# Reshaping a minibinder for a TetR-type protein

The target was an HTH tetR-type domain-containing protein.

Target sequence: MGTSRGAAGARRPGGRTARVREKVLEAVGPLLVEYGFDGLTVDAVAARSGVHRATVYRRWRDVGGLLADALDAAGDDGWSPPDTGSLEGDLRALNGEVQEALTEEPSVALAMIAASFRSEEAARSLRRFWEERYDRCVAIVDRAVARGELEPPVEARKLVVSSTSPVYHHRVLLHAAPGPELPAEAARAAVLAARAGAFRSPPGAPSGRRSADQPAAAAGPGT

Starting minibinder: SDLEEVKRFYRESKAAYEEFRRQLAEAVAKGEYLNGLSPENAAIFFYMMEEYLEALEKARRQLEQ

Predicted structure:
């Protein structure tokens, strides 16, 4: 959440529409964890949220729309990437946040990723969520360049995506319980590769911020 | 050494990558989805790991010079 108290309608409760949306979306994660995608229904969301079924149906239409809006809402959380004073420290902390989100019990993040593959609308929202998270994480690399840890130009998004990749591979694809050292080892590997020039941009190339050239792959910490 | 660490990271990650590819191939041969993923949906995660492995190979070559 993270919204300030600066809303102009302080004597209003934030609007009935916004309150209804909040109630509905807060029900999605727990239901996914309990029942998975196939058990998530408009009826179940209505029952859990206390919002009339007709209202849920009218505003979100189906479970795909519910998932998509839940993912969009998760992106508005004001999250910032770690800033520990070093490239390796920042990537280690980021990887740790991702691993914690995917391995806590229950994991809403893992459930949301799995469910998004069942709906094109939800998949688009997940891609937007990941693209935006990785865009924020470019600051990790920019700071490392400013500190002199890396020589520009750097394919910053590829570097951060590479750092997080083993965590997603082990948890999402292999359904493994990754070891406690994986966040640090993946970060170390990405740093060694970066120092060896693996993410060096060709001279004169545009920066590597193009979303179309990379899949959006991070679940993002904090959800 | 940096070189020995890069080689270890590559070996470990390559093993995990090949294990998943093996599991997916078995599921496809049975006409099943692995962990709810079709081969098409899995491709995004293969791309991510392939980029990581390629970066480590590039690092290894540079460190061996």
């Amino acid at each position: 959440m993270g919204t300030s108290r600066g809303a102009a309608g302080a004597r209003r409760p934030g609007g009935r529409t916004a309150r209804v949306r909040e109630k509905v979306l807060e029900a999605v994660g727990p239901l996914l964890v309990e029942y998975g995608f196939d058990g998530l229904t408009v009826d179940a969301v209505a029952a859990r949220s206390g919002v009339h079924r007709a209202t849920v149906y009218r505003r979100w239409r189906d479970v795909g729309g519910l998932l998509a809006d839940a993912l969009d809402a998760a992106g508005d959380d004001g999250w910032s990437p770690p800033d520990t004073g070093s490239l390796e420290g920042d990537l280690r902390a980021l990887n740790g946040e991702v691993q914690e989100a995917l391995t806590e019990e229950p994991s809403v993040a893992l459930a949301m990723i799995a469910a998004s593959f069942r709906s094109e609308e939800a998949a688009r929202s997940l891609r937007r969520f990941w693209e935006e998270r990785y865009d924020r994480c470019v600051a990790i690399v920019d700071r490392a360049v400013a500190r002199g840890e890396l020589e520009p130009p750097v394919e910053a998004r590829k570097l951060v995506v590479s750092s997080t990749s083993p965590v997603y591979h082990h948890r999402v694809l292999l359904h493994a319980a990754p070891g406690p050292e994986l966040p640090a080892e993946a970060a170390r590997a990405a740093v060694l590769a970066a120092r060896a020039g693996a993410f060096r941009s060709p001279p004169g190339a545009p920066s590597g911020r193009r979303s179309a050239d990379q899949p959006a792959a991070a679940a993002g910490p904090g959800t | 050494s940096d070189l020995e660490e890069v080689k270890r990271f590559y070996r470990e990650s390559k093993a995990a990558y090949e294990e998943f590819r093996r599991q997916l191939a078995e599921a496809v041969a049975k006409g099943e989805y692995l962990n709810g993923l079709s081969p098409e949906n899995a491709a995004i995660f293969f791309y991510m790991m392939e980029e990581y492995l390629e970066a480590l190979e590039k690092a290894r070559r540079q460190l061996e010079q």

Every structure and binding outcome here was predicted by computer, and none was measured.

## Round 1: Lys58→Glu

Lys58, on the binder's second helix, rested against target Ala198. For Lys58→Glu, predicted binding was steady, and the starting design remained the parent, the best design so far. Glutamate kept the same contact, suggesting that charge mattered little here.

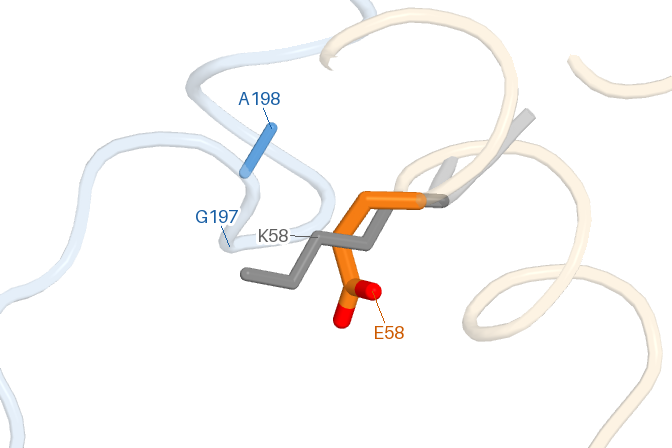
Lys58→Glu beside target Gly197 and Ala198, with the old side chain gray, the new one orange and target residues blue. Only one of the repeated predictions is pictured each time, with dashes for its possible hydrogen bonds; the text goes by what most predictions agree on, which may be fewer bonds.

## Round 2: Glu51→Pro

Binder Glu51, also on helix 2, grazed target Lys158 and Ser162. With proline there, modelled binding dropped. Pro51 made no stable target contact, and binder Phe20 lost target Leu174. Proline cannot donate a backbone hydrogen bond, so it probably disturbed the helix.

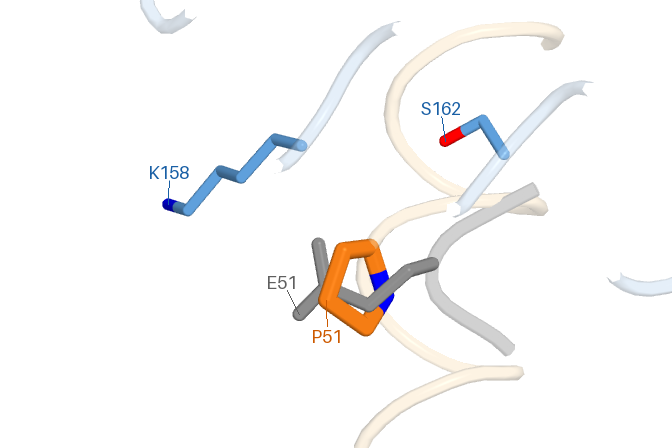
Glu51→Pro near target Lys158 and Ser162.

## Round 3: Phe9→Trp + Tyr52→Gln

Binder Phe9, on helix 1, lay against target Glu185, Arg188 and Ala189, while binder Tyr52, on helix 2, met target Ser162, Pro166 and Ala189. If tested, this pair was expected to trail the parent.

Trp9 lost the Arg188 contact, and Gln52 kept only Pro166. Either substitution could have loosened the fit.

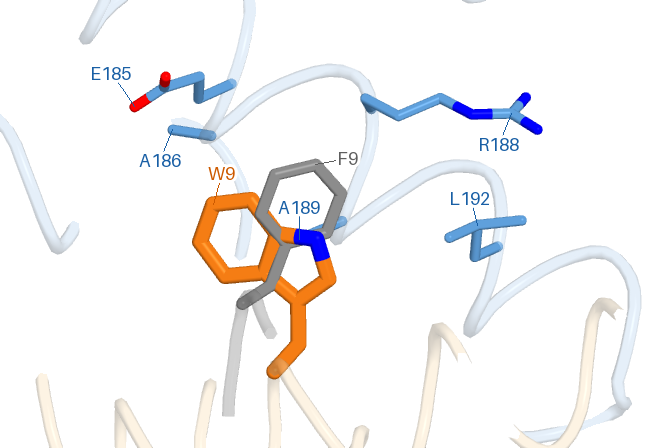
Phe9→Trp among target Glu185, Arg188, Ala189 and Leu192.

## Round 4: Val6→Phe

Binder Val6 sat on helix 1 against target Leu192. For Val6→Phe, predicted binding was far lower. The binder could not be placed reliably, leaving its new contacts unknown. A phenyl ring may simply have been too large for the space valine filled.

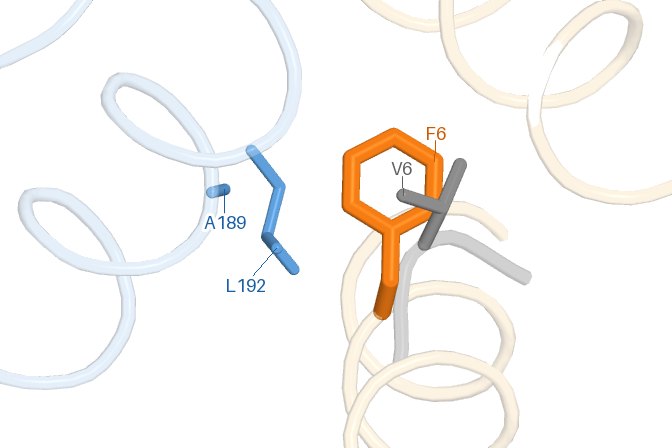
Val6→Phe beside target Ala189 and Leu192.

## Round 5: Glu5→Trp + Ala59→Leu

On helix 1, binder Glu5 formed a salt bridge with target Arg188 and touched Leu192. On helix 2, binder Ala59 faced target Ala193. When both substitutions were tried, modelled binding fell sharply.

No dependable bound structure emerged. Removing the charge pair and crowding a tight spot were both plausible causes.

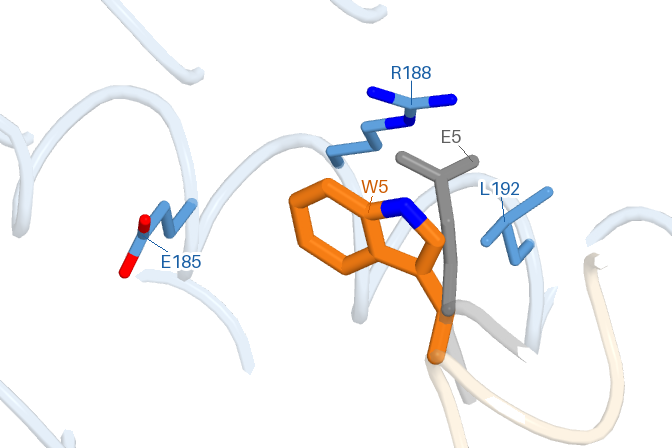
Glu5→Trp near target Glu185, Arg188 and Leu192.

## Round 6: Ala59→Met

This time binder Ala59, opposite target Ala193, changed alone. In a test, the variant was expected to finish far behind the parent. Its placement was again uncertain, but the result suggested that two facing alanines left little room, even for flexible methionine.

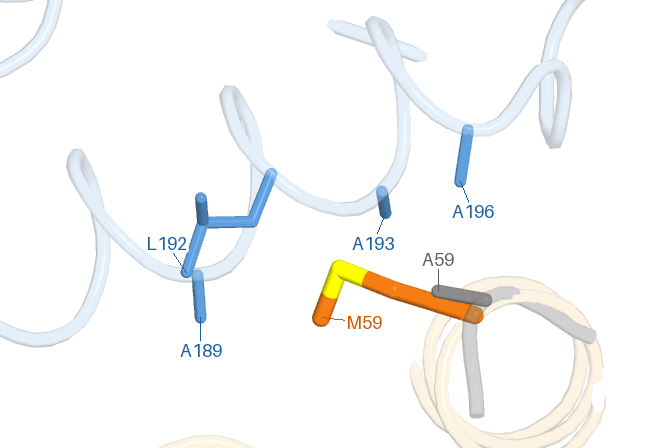
Ala59→Met among target Ala189, Leu192, Ala193 and Ala196.

## Round 7: Tyr47→Asp + Glu51→Leu

On helix 2, binder Tyr47 touched target Gln214, and binder Glu51 only skimmed target Lys158 and Ser162. For this pair, predicted binding was far higher, and it became the parent.

Asp47 met target Pro215, while Leu51 settled against target Lys158, Val161 and Pro215. Binder Ile44 also gained target Phe117, and binder Met49 gained target Pro166. Leucine plausibly suited the greasy surface of valine and the lysine's carbon stem, although its contribution could not be separated from Asp47's.

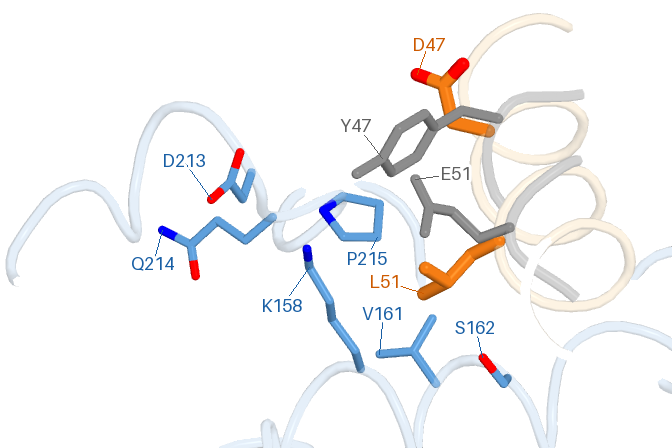
Tyr47→Asp + Glu51→Leu with target Lys158, Val161, Gln214 and Pro215.

## Round 8: Ala55→Met + Gln62→Leu

Toward the end of helix 2, binder Ala55 and Gln62 touched target Phe199 and Ala196, respectively. With both replaced, modelled binding held steady, so the parent stayed.

Met55 added target Ala198, and Leu62 added target Gly197. Elsewhere, salt bridges from binder Asp2 to target Arg188 and from binder Arg8 to target Glu185 disappeared. Gains and losses may have cancelled.

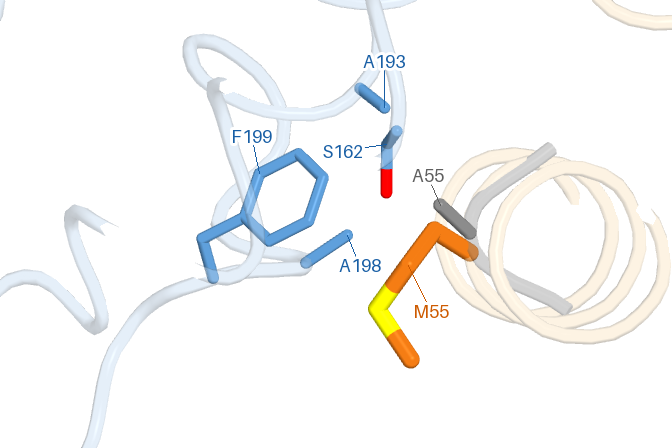
Ala55→Met near target Ala193, Ala198 and Phe199.

## Round 9: Phe9→Asp + Asp47→Glu

Binder Phe9 covered target Glu185, Arg188 and Ala189, and binder Asp47 leaned on target Pro215. If tested, this variant was expected to fall far short of the parent.

Asp9 hardly reached Glu185 and Ala189, and Glu47 found no lasting partner. Trading a large ring for an acid near another acid looked costly, though both substitutions may have contributed.

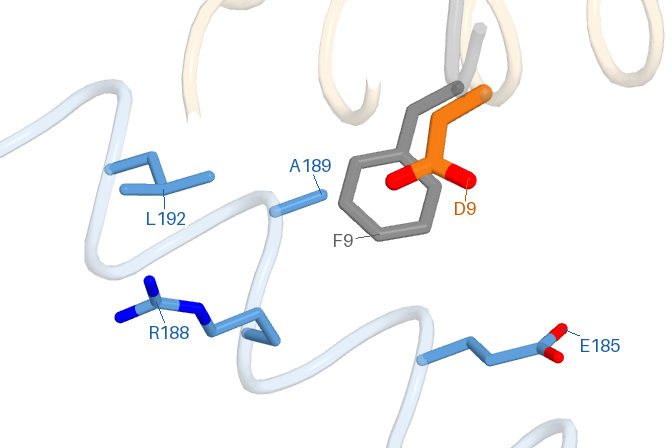
Phe9→Asp facing target Glu185, Arg188 and Ala189.

## Round 10: Ser13→Gly + Phe46→Leu

Binder Ser13, on helix 1, had no consistent target contact, and binder Phe46, on helix 2, just brushed target Leu173. When the pair was tried, modelled binding rose, and both substitutions were carried forward.

Leu46 now nestled against Leu173, while Gly13 still lacked a partner. Target Val161 was not the focus here; instead, target His169 regained a backbone hydrogen bond with binder Ala16 and contact with binder Phe20. Smaller residues may have allowed a closer fit, but neither was tested alone.

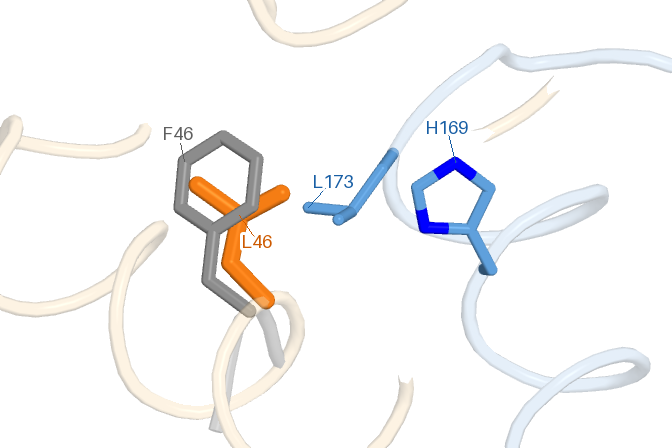
Phe46→Leu beside target His169 and Leu173.

## Round 11: Asn41→Glu

Binder Asn41, early in helix 2, touched target Phe117. For Asn41→Glu, predicted binding was about the same, and the parent was kept. Glu41 preserved that contact. Binder Leu37 and Phe45 lost Phe117, while Phe45 gained target Ile113, apparently part of an even trade.

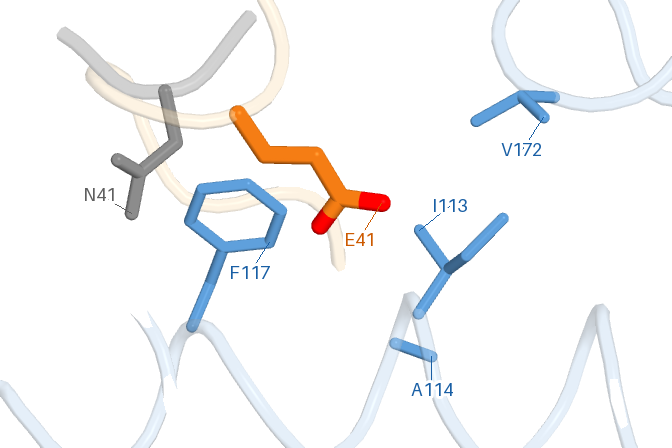
Asn41→Glu near target Ile113, Phe117 and Val172.

## Round 12: Asp2→Glu + Glu5→Trp

At the start of helix 1, binder Asp2 formed salt bridges with target Arg188 and Arg195, and binder Glu5 with target Arg188. Both touched target Leu192. In a test, the pair was expected to land far behind the parent.

The complex was too uncertain to read. Since Glu2 retained its charge, Trp5 was the likelier culprit, though an unproven one.

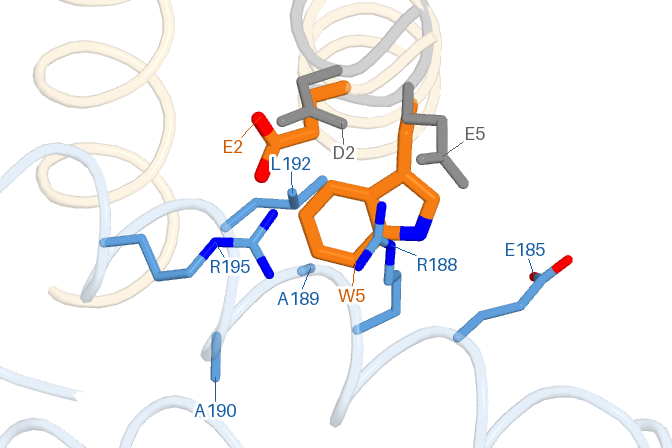
Asp2→Glu + Glu5→Trp, overlaid on the parent's pose, with target Arg188, Leu192 and Arg195.

## Round 13: Phe9→Val + Tyr17→Ser

Binder Phe9 now spanned target Glu185, Arg188, Ala189 and Leu192. Further along helix 1, binder Tyr17 met target His169. With both substituted, modelled binding dropped steeply.

Val9 only grazed Ala189, and Ser17 scarcely reached His169, which also lost binder Ala16 and Phe20. The shorter side chains probably left gaps at one or both sites.

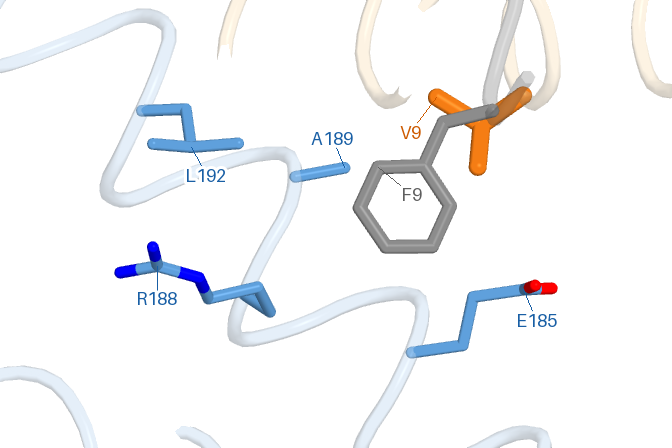
Phe9→Val opposite target Glu185, Arg188, Ala189 and Leu192.

## Round 14: Glu5→Tyr + Gln62→Phe

Binder Glu5 engaged target Arg188 and Leu192, and binder Gln62 rested on target Ala196. If tested, this variant was expected to trail the parent by a wide margin.

The new rings still touched Leu192 and Ala196, but position 5's salt bridge was gone. Binder Leu46 and Met49 also lost target Leu173 and Pro166, respectively. Every aromatic replacement of Glu5 had accompanied a large predicted loss, suggesting that the acid mattered, although each came with a second substitution.

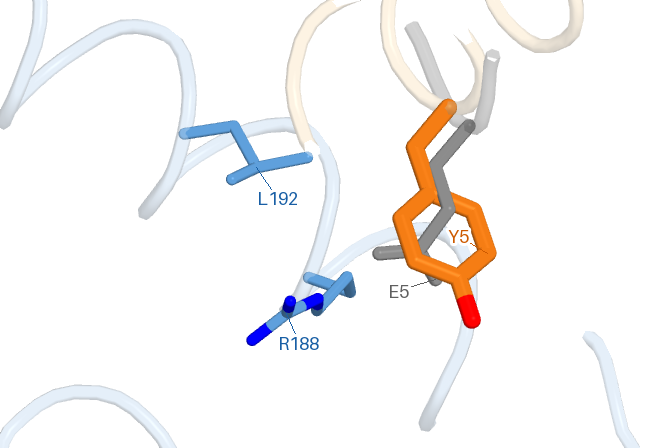
Glu5→Tyr beside target Arg188 and Leu192.

## Round 15: Ala16→Leu + Leu51→Phe

Binder Ala16, on helix 1, made a backbone hydrogen bond to target His169, and binder Leu51 lay on target Lys158 and Val161. For this pair, predicted binding was lower.

Leu16 kept the bond and added contacts with target His169, His170 and Leu174, but binder Tyr17 lost His169. Phe51 merely skimmed target Val161 and Ser162. A poorly seated ring may have outweighed any benefit from Leu16.

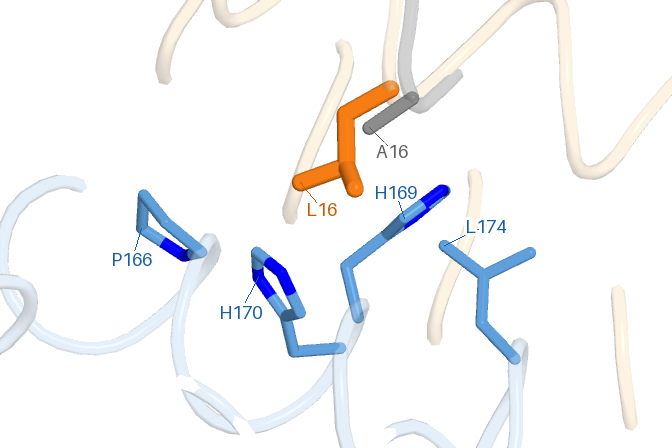
Ala16→Leu among target His169, His170 and Leu174.

## Round 16: Phe20→Gly

Binder Phe20, on helix 1, pressed against target His169, Leu173 and Leu174. When glycine was tried, modelled binding rose, and the variant became the parent.

Gly20 made only glancing contact with those residues. However, binder loop residues Leu34 and Leu37 gained target Leu173, and binder Leu51 gained target Ser162. Binder Tyr17 and Tyr52 lost target His169 and Ser162, respectively. Removing the ring may have let the loop close in, so a side chain that touches the target need not be helping.

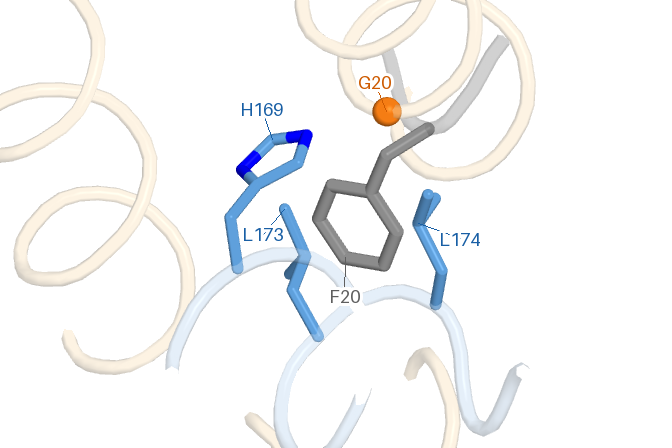
Phe20→Gly beside target His169, Leu173 and Leu174.

## The best design

The best design carried Ser13→Gly + Phe20→Gly + Phe46→Leu + Tyr47→Asp + Glu51→Leu. It was predicted to bind far better than the start, with a confidently modelled interface.

Final sequence: SDLEEVKRFYREGKAAYEEGRRQLAEAVAKGEYLNGLSPENAAIFLDMMELYLEALEKARRQLEQ

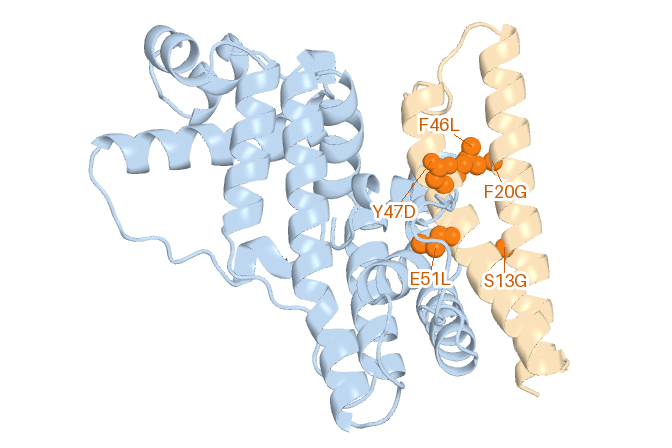
The final complex, with the target pale blue, the binder pale orange and side chains that differ from the start as orange spheres.

## What this target wants

On the binder's first helix, the predictions favored acidic Asp2 and Glu5 by target Arg188, compact Val6 against target Leu192, and Phe9 across target Glu185, Arg188 and Ala189. The evidence for positions 2, 5 and 9 came only from paired substitutions.

The loop and second helix supplied a largely hydrophobic face. Binder Leu34, Leu37, Phe45 and Leu46 gathered around target Leu173, while binder Met48, Met49 and Tyr52 covered the stretch from target Val161 to His169. The favored designs had leucine at 46 and 51, introduced alongside Gly13 and Asp47, and glycine beat phenylalanine at 20.

Binder positions 41, 55, 58 and 62 tolerated some change without predicted gain. The predictions argued against extra bulk at 6 or 59, proline at 51 and, less directly, giving up the acid at 5 or the phenylalanine at 9.